Scientist: The target is a ribosomal protein/NADH dehydrogenase domain-containing protein from Saccharomycetales: MSTKLVLSKSLRELRFFFSQTGSESAAVKSFLNKEYKTIKDSNPHLPVLIRECSNISPALIMRFEKGVEVKKSLDKLTEEEISSVLTKAIN

The starting binder is a nanobody: QLQLVESGGGLVQAGGSMRLSCAASGFTDDTRVGWHRQAPGKQRELVAKILGEYIKYDDSVKGRFTISRDNTKNTVYLQMNSLKVEDTAVYYCAALDLSYFPPRSYWGQGTQVTVSS

The predicted pose of the binder on its target:
């Protein structure tokens, strides 16, 4: 795991969605418990919003400059795969 | 509809090598591709998977099997070296497309690998 997670400068916002009670959200919750601080420390001006909703499939929405949004499912991924999805979204 | 076509299976002597191929109409960086196998009377198990630069192997195949992808050919390979009789199974290519909600799973029809002593 990287101790530094510098994301693309064109990235304006990250939104993580997951369910408190669903087993499909366990990996994303564990990932955030471990990596949220690293993400914020590495990208201090990047809003990272955490949205817990009932009966929702885990997802990541990335908003870039010019209002472009990219949405990716985090369902069925391990913590390591979630990290890879986030890392791949940077330049 | 992502269609997966496996090839490369067959009969090989223990200690030998074999390469499986999984071709598709299009793999993207949002596509996790993996090889699974199912021996008679056993549950299907993960052998190896690749998502972007992340690669994971089952412990029983580490050091012997290598997964790779060729983006120019939309093909993922499984190179199997030092084959053992216990590697005998039907090998399935699987893809998980993360651009869908829920993600979409696709499976190939499987290719038989038989390792003889």
């Amino acid at each position: 795991m990287s101790t530094k997670l510098v994301l693309s400068k064109s990235l304006r916002e990250l939104r993580f969605f997951f369910s408190q009670t669903g087993s499909e959200s366990a990996a994303v919750k564990s990932f955030l418990n471990k990596e949220y601080k690293t993400i914020k420390d590495s990208n201090p001006h990047l809003p990272v919003l955490i949205r817990e909703c009932s009966n929702i499939s885990p997802a990541l929405i990335m908003r870039f400059e010019k209002g472009v949004e990219v949405k990716k499912s985090l369902d069925k991924l391990t913590e390591e795969e979630i990290s890879s999805v986030l890392t791949k979204a940077i330049n | 509809q992502l269609q997966l076509v496996e090839s490369g299976g067959g009969l090989v002597q223990a200690g030998g090598s074999m390469r499986l191929s999984c071709a598709a109409s299009g793999f993207t960086d949002d596509t996790r591709v993996g090889w699974h196998r199912q021996a008679p009377g056993k549950q299907r198990e993960l052998v190896a998977k690749i998502l972007g630069e992340y690669i994971k192997y089952d412990d029983s195949v580490k050091g012997r099997f290598t997964i790779s992808r060729d983006n120019t050919k939309n093909t993922v390979y499984l190179q199997m070296n030092s084959l053992k009789v216990e590697d005998t199974a039907v090998y399935y290519c699987a893809a998980l497309d993360l651009s869908y909600f829920p993600p979409r799973s696709y499976w190939g029809q499987g290719t038989q690998v038989t390792v003889s002593s």

Where do they meet?

Colleague: The site spans target strand residues Ala59 and Lys71 to Ser73, a loop around Leu77, and a helical stretch from Glu80 to Lys88. All three binder CDR loops take part. Numbering is sequential along each chain, without an antibody scheme. Every structure and binding effect we discuss is computed rather than measured.

Scientist: Does the binder swap p.Leu51Thr compromise binding relative to the start?

Colleague: Yes, severely, by prediction. In CDR2, Leu51 rests against target Glu81, and its backbone hydrogen-bonds to target Ser84. Threonine yields no reliable pose, so I can only infer that a shorter, more polar side chain fits poorly.

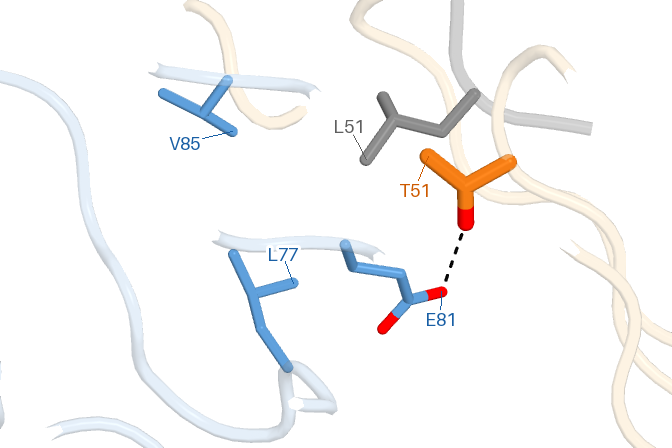
The p.Leu51Thr swap, old side chain gray and new orange, with target Leu77, Glu81 and Val85 in blue. The close-ups each come from a single predicted structure, whose polar contacts are dashed; the discussion ignores those that don't recur across predictions.

Scientist: Tell me whether p.Leu98Ile leaves binding better or worse.

Colleague: Far better, as modelled, making this the running best. CDR3 residue 98 keeps its backbone hydrogen bond with target Ser73 and its contact with target Leu77, and now also nestles against that serine. Branching nearer the backbone may suit this strand.

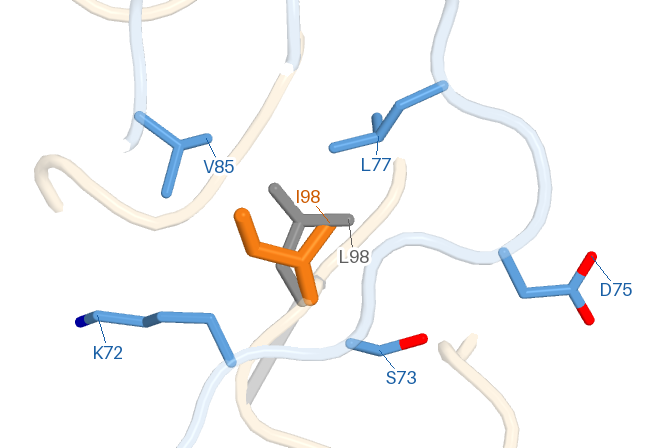
The p.Leu98Ile swap with target Ser73 and Leu77.

Scientist: What outcome is expected for p.Gly52Tyr?

Colleague: Likely improved binding, and the swap is kept. Glycine has no lasting contact, whereas tyrosine lies against target Ser84, Val85 and Lys88. Covering the helix apparently outweighs the lost packing between binder Asp29 and target Lys88.

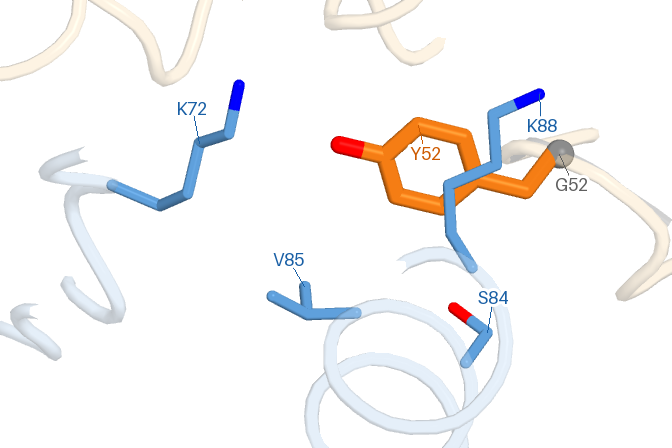
The p.Gly52Tyr swap with target Ser84, Val85 and Lys88.

Scientist: What is the expected affinity change for p.Leu51Val with p.Tyr100Pro?

Colleague: A large predicted decrease. In the running best, binder Leu51 touches target Leu77 and Glu81, while binder Tyr100 grazes target Ser73. This design cannot be placed confidently. Valine may fall short, or proline may distort CDR3.

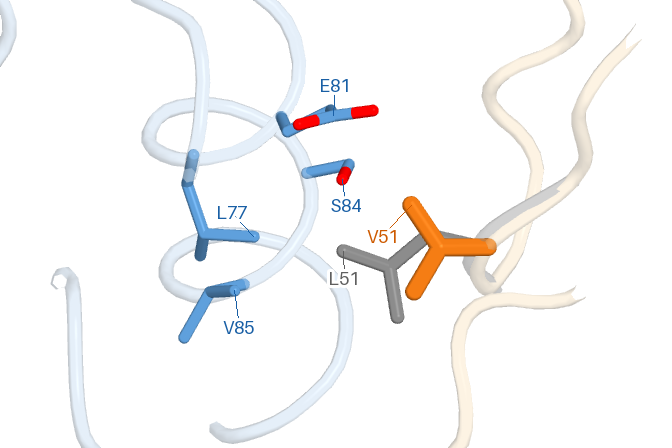
The p.Leu51Val swap with target Leu77 and Glu81.

Scientist: Assess whether p.Tyr54Arg with p.Pro103Arg damages binding.

Colleague: It does; predicted binding suffers greatly. Binder Tyr54 leans on target Glu80 and Glu81, and binder Pro103 on target Ser73 and Asp75. Arginines might seem suited to those acidic neighbours, yet no dependable pose emerges, and neither swap can be blamed alone.

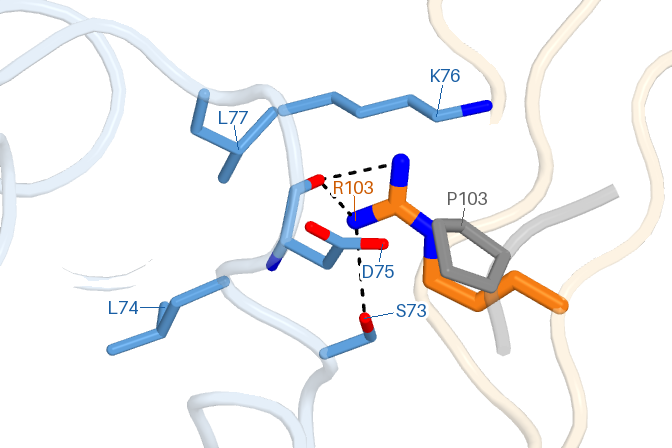
The p.Pro103Arg swap with target Ser73, Asp75 and Lys76.

Scientist: Does p.Asp30Glu favour binding or disfavour it?

Colleague: It strongly disfavours it in the prediction. Either acid at this CDR1 position touches target Lys72 and forms a salt bridge with it, so the contacts don't explain the drop.

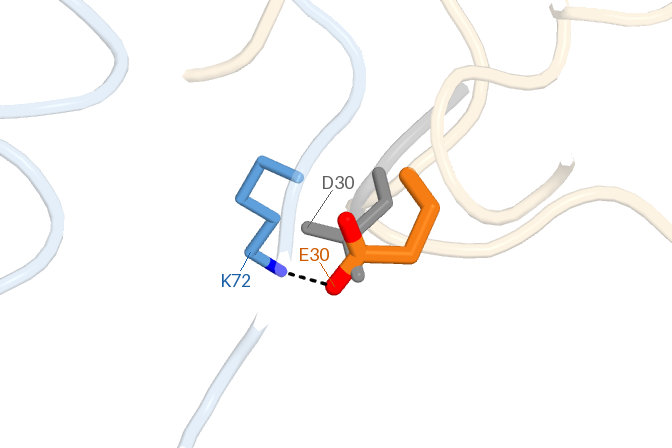
The p.Asp30Glu swap with target Lys72.

Scientist: Does p.Leu51Val with p.Tyr54Arg compromise binding?

Colleague: Yes, computed binding falls steeply. The original CDR2 pair covers target Leu77, Glu80 and Glu81; the replacements give no trustworthy pose. Lost packing is plausible, but neither swap appears by itself.

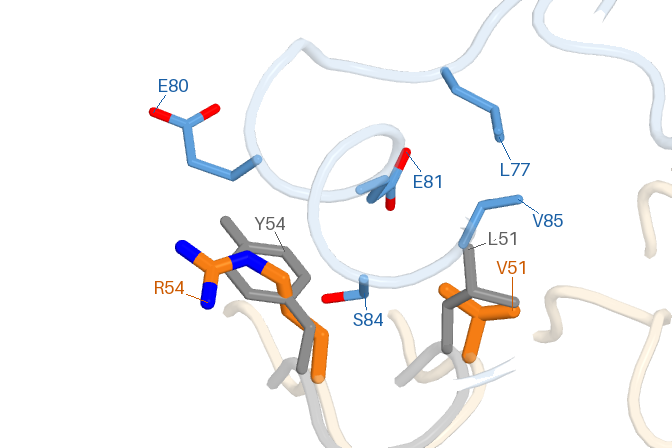
The p.Leu51Val and p.Tyr54Arg swaps with target Leu77, Glu80 and Glu81.

Scientist: Is binding better or worse with p.Asp30Leu and p.Tyr52Glu?

Colleague: Much worse, by prediction, with no convincing pose. Leucine cannot form the salt bridge to target Lys72, and glutamate replaces the ring covering the target helix with a charge. Either could matter.

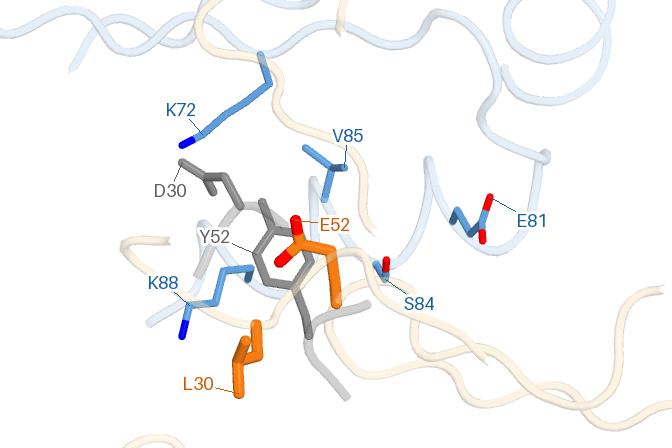
The p.Asp30Leu and p.Tyr52Glu swaps, laid onto the earlier design's pose, with target Lys72, Val85 and Lys88.

Scientist: Report the expected outcome of p.Leu51Phe with p.Pro103Tyr.

Colleague: Likely impaired relative to the running best. Binder Phe51 adds target Val85, while binder Tyr103 trades target Ser73 for Lys76. Other CDR3 contacts shift, and binder Lys49 stops packing against target Glu81. The larger rings may displace their neighbours.

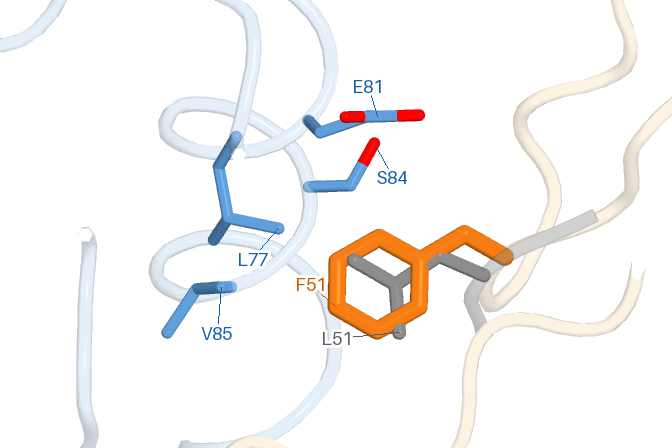
The p.Leu51Phe swap with target Leu77, Glu81 and Val85.

Scientist: What affinity change is expected from p.Asp29Glu with p.Phe101Ile?

Colleague: A predicted increase, and both join the running best. Binder Asp29 only brushes target Lys88, but the longer glutamate forms a salt bridge with it. Binder Ile101 retains phenylalanine's contacts with target Ala59, Lys72 and Ser73, dropping Lys71. The bridge may help, though the credit cannot be divided.

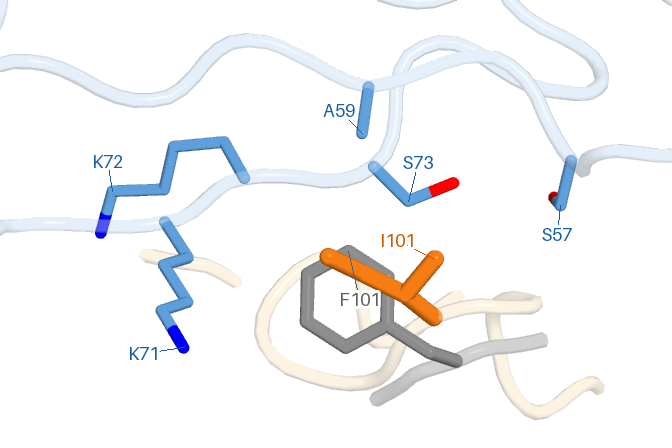
The p.Phe101Ile swap with target Ala59, Lys71, Lys72 and Ser73.

Scientist: Assess whether p.Asp30Glu with p.Arg32Ala damages binding.

Colleague: It does; modelled binding suffers badly. Binder Arg32 forms a salt bridge with target Glu81 and hydrogen-bonds to the backbone of target Lys76; alanine does neither. Binder Glu30 still pairs with target Lys72, but that swap is already costly alone, leaving alanine's share uncertain.

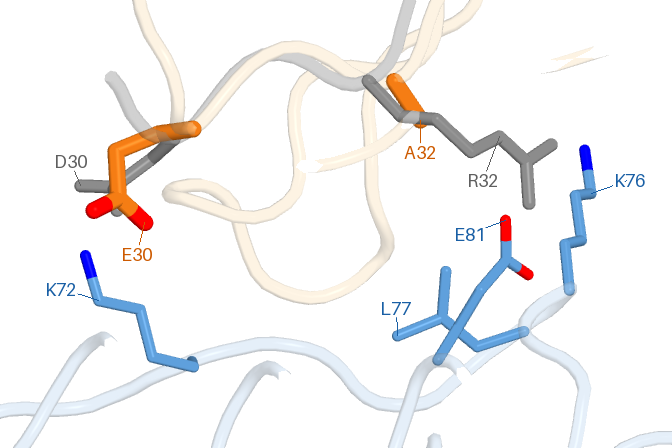
The p.Asp30Glu and p.Arg32Ala swaps with target Lys72, Lys76 and Glu81.

Scientist: Does p.Ile101Glu favour binding or disfavour it?

Colleague: It is predicted to disfavour it. Glutamate hydrogen-bonds to target Ser57 and Ser73 and touches target Lys71, but gives up isoleucine's packing against target Ala59, Lys72 and Ser73. Those bonds may not repay the cost of drawing a charge out of water.

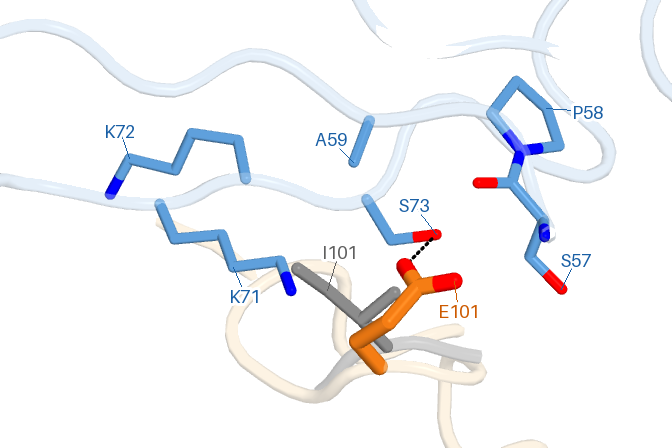
The p.Ile101Glu swap with target Ser57, Ala59, Lys71 and Ser73.

Scientist: Does p.Ile98Gln compromise binding?

Colleague: Yes, the expected loss is large. Glutamine keeps the backbone bond to target Ser73 and the contact with target Leu77, but exchanges packing against the serine for another hydrogen bond. Binder Ile101 also loses target Lys72. Nonpolar shape seems more valuable here than an extra bond.

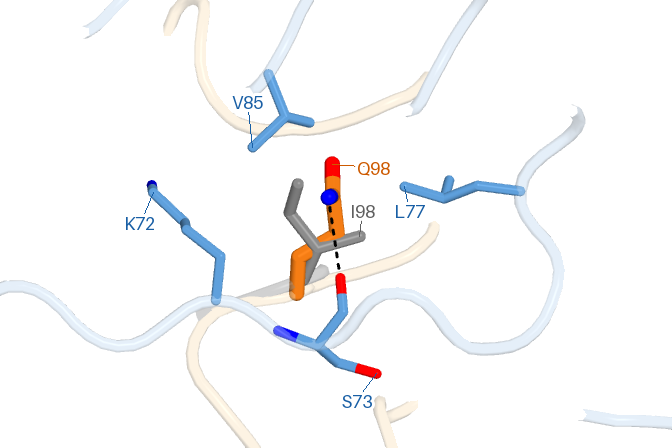
The p.Ile98Gln swap with target Lys72, Ser73 and Leu77.

Scientist: Tell me whether p.Asp30Lys leaves binding better or worse.

Colleague: Far worse, as computed. Aspartate pairs with target Lys72, whereas lysine would presumably repel it, although there is no reliable pose to inspect.

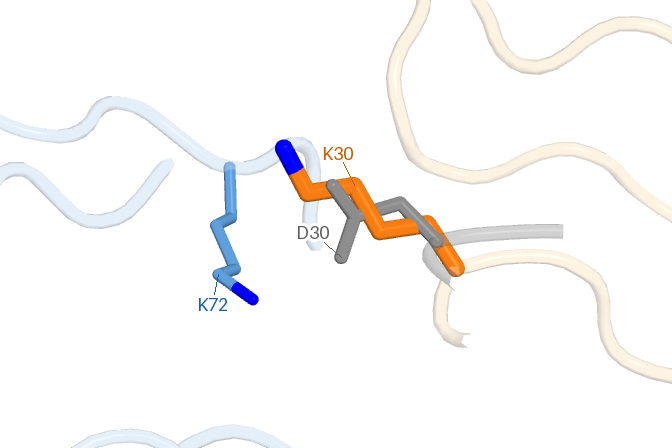
The p.Asp30Lys swap with target Lys72.

Scientist: Report the expected binding outcome of p.Pro103Ser.

Colleague: Likely comparable, so the running best keeps proline. Serine replaces packing against target Ser73 and Asp75 with hydrogen bonds to both, while contacts of binder Ile98 and Ile101 shift. The gains and losses appear to cancel.

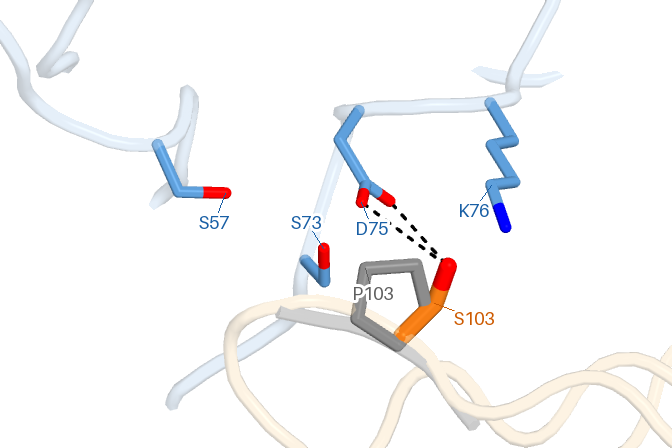
The p.Pro103Ser swap with target Ser73 and Asp75.

Scientist: What is the expected affinity change for p.Glu29Gly with p.Tyr52Asp?

Colleague: A predicted decrease. Glycine forfeits the salt bridge to target Lys88. Binder Asp52 still touches that lysine but no longer covers target Ser84 and Val85. Both losses may contribute.

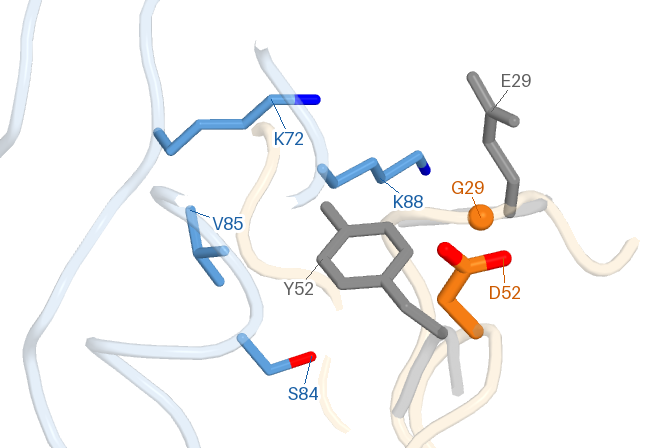
The p.Glu29Gly and p.Tyr52Asp swaps with target Ser84, Val85 and Lys88.

Scientist: Which design is best overall?

Colleague: The one carrying p.Asp29Glu, p.Gly52Tyr, p.Leu98Ile and p.Phe101Ile. It has a confidently modelled interface and is predicted to bind far better than the start: QLQLVESGGGLVQAGGSMRLSCAASGFTEDTRVGWHRQAPGKQRELVAKILYEYIKYDDSVKGRFTISRDNTKNTVYLQMNSLKVEDTAVYYCAALDISYIPPRSYWGQGTQVTVSS

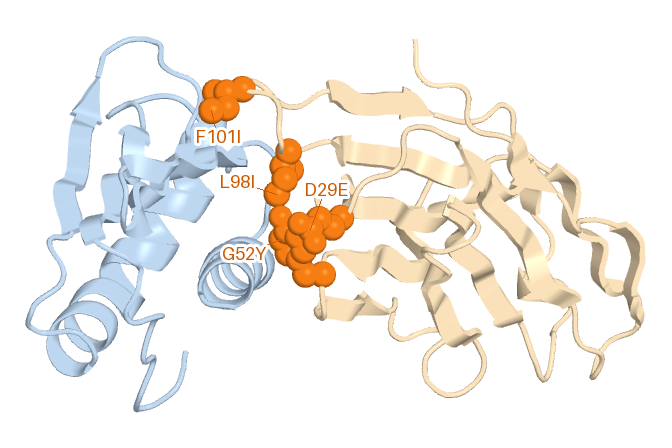
The whole final complex, target pale blue and binder pale orange, with side chains differing from the start as orange spheres.

Scientist: What does this target want from a binder?

Colleague: The predictions favour close packing flanked by complementary charges. On the binder, that means isoleucines at 98 and 101 along the target strand, leucine at 51 beside target Leu77, and tyrosines at 52 and 54 over the helix. Binder Asp30 pairs with target Lys72, binder Glu29 with target Lys88, and binder Arg32 and Lys49 with target Glu81. Support is less direct for binder positions 29, 32 and 54, which change only alongside others, and 49, which never changes.

Binder position 103 accepts proline or serine. The predictions argue against threonine at 51, glutamine at 98, glutamate at 101, and lysine or even glutamate at 30. Preserving a charge or adding a hydrogen bond is no guarantee of preserving predicted binding.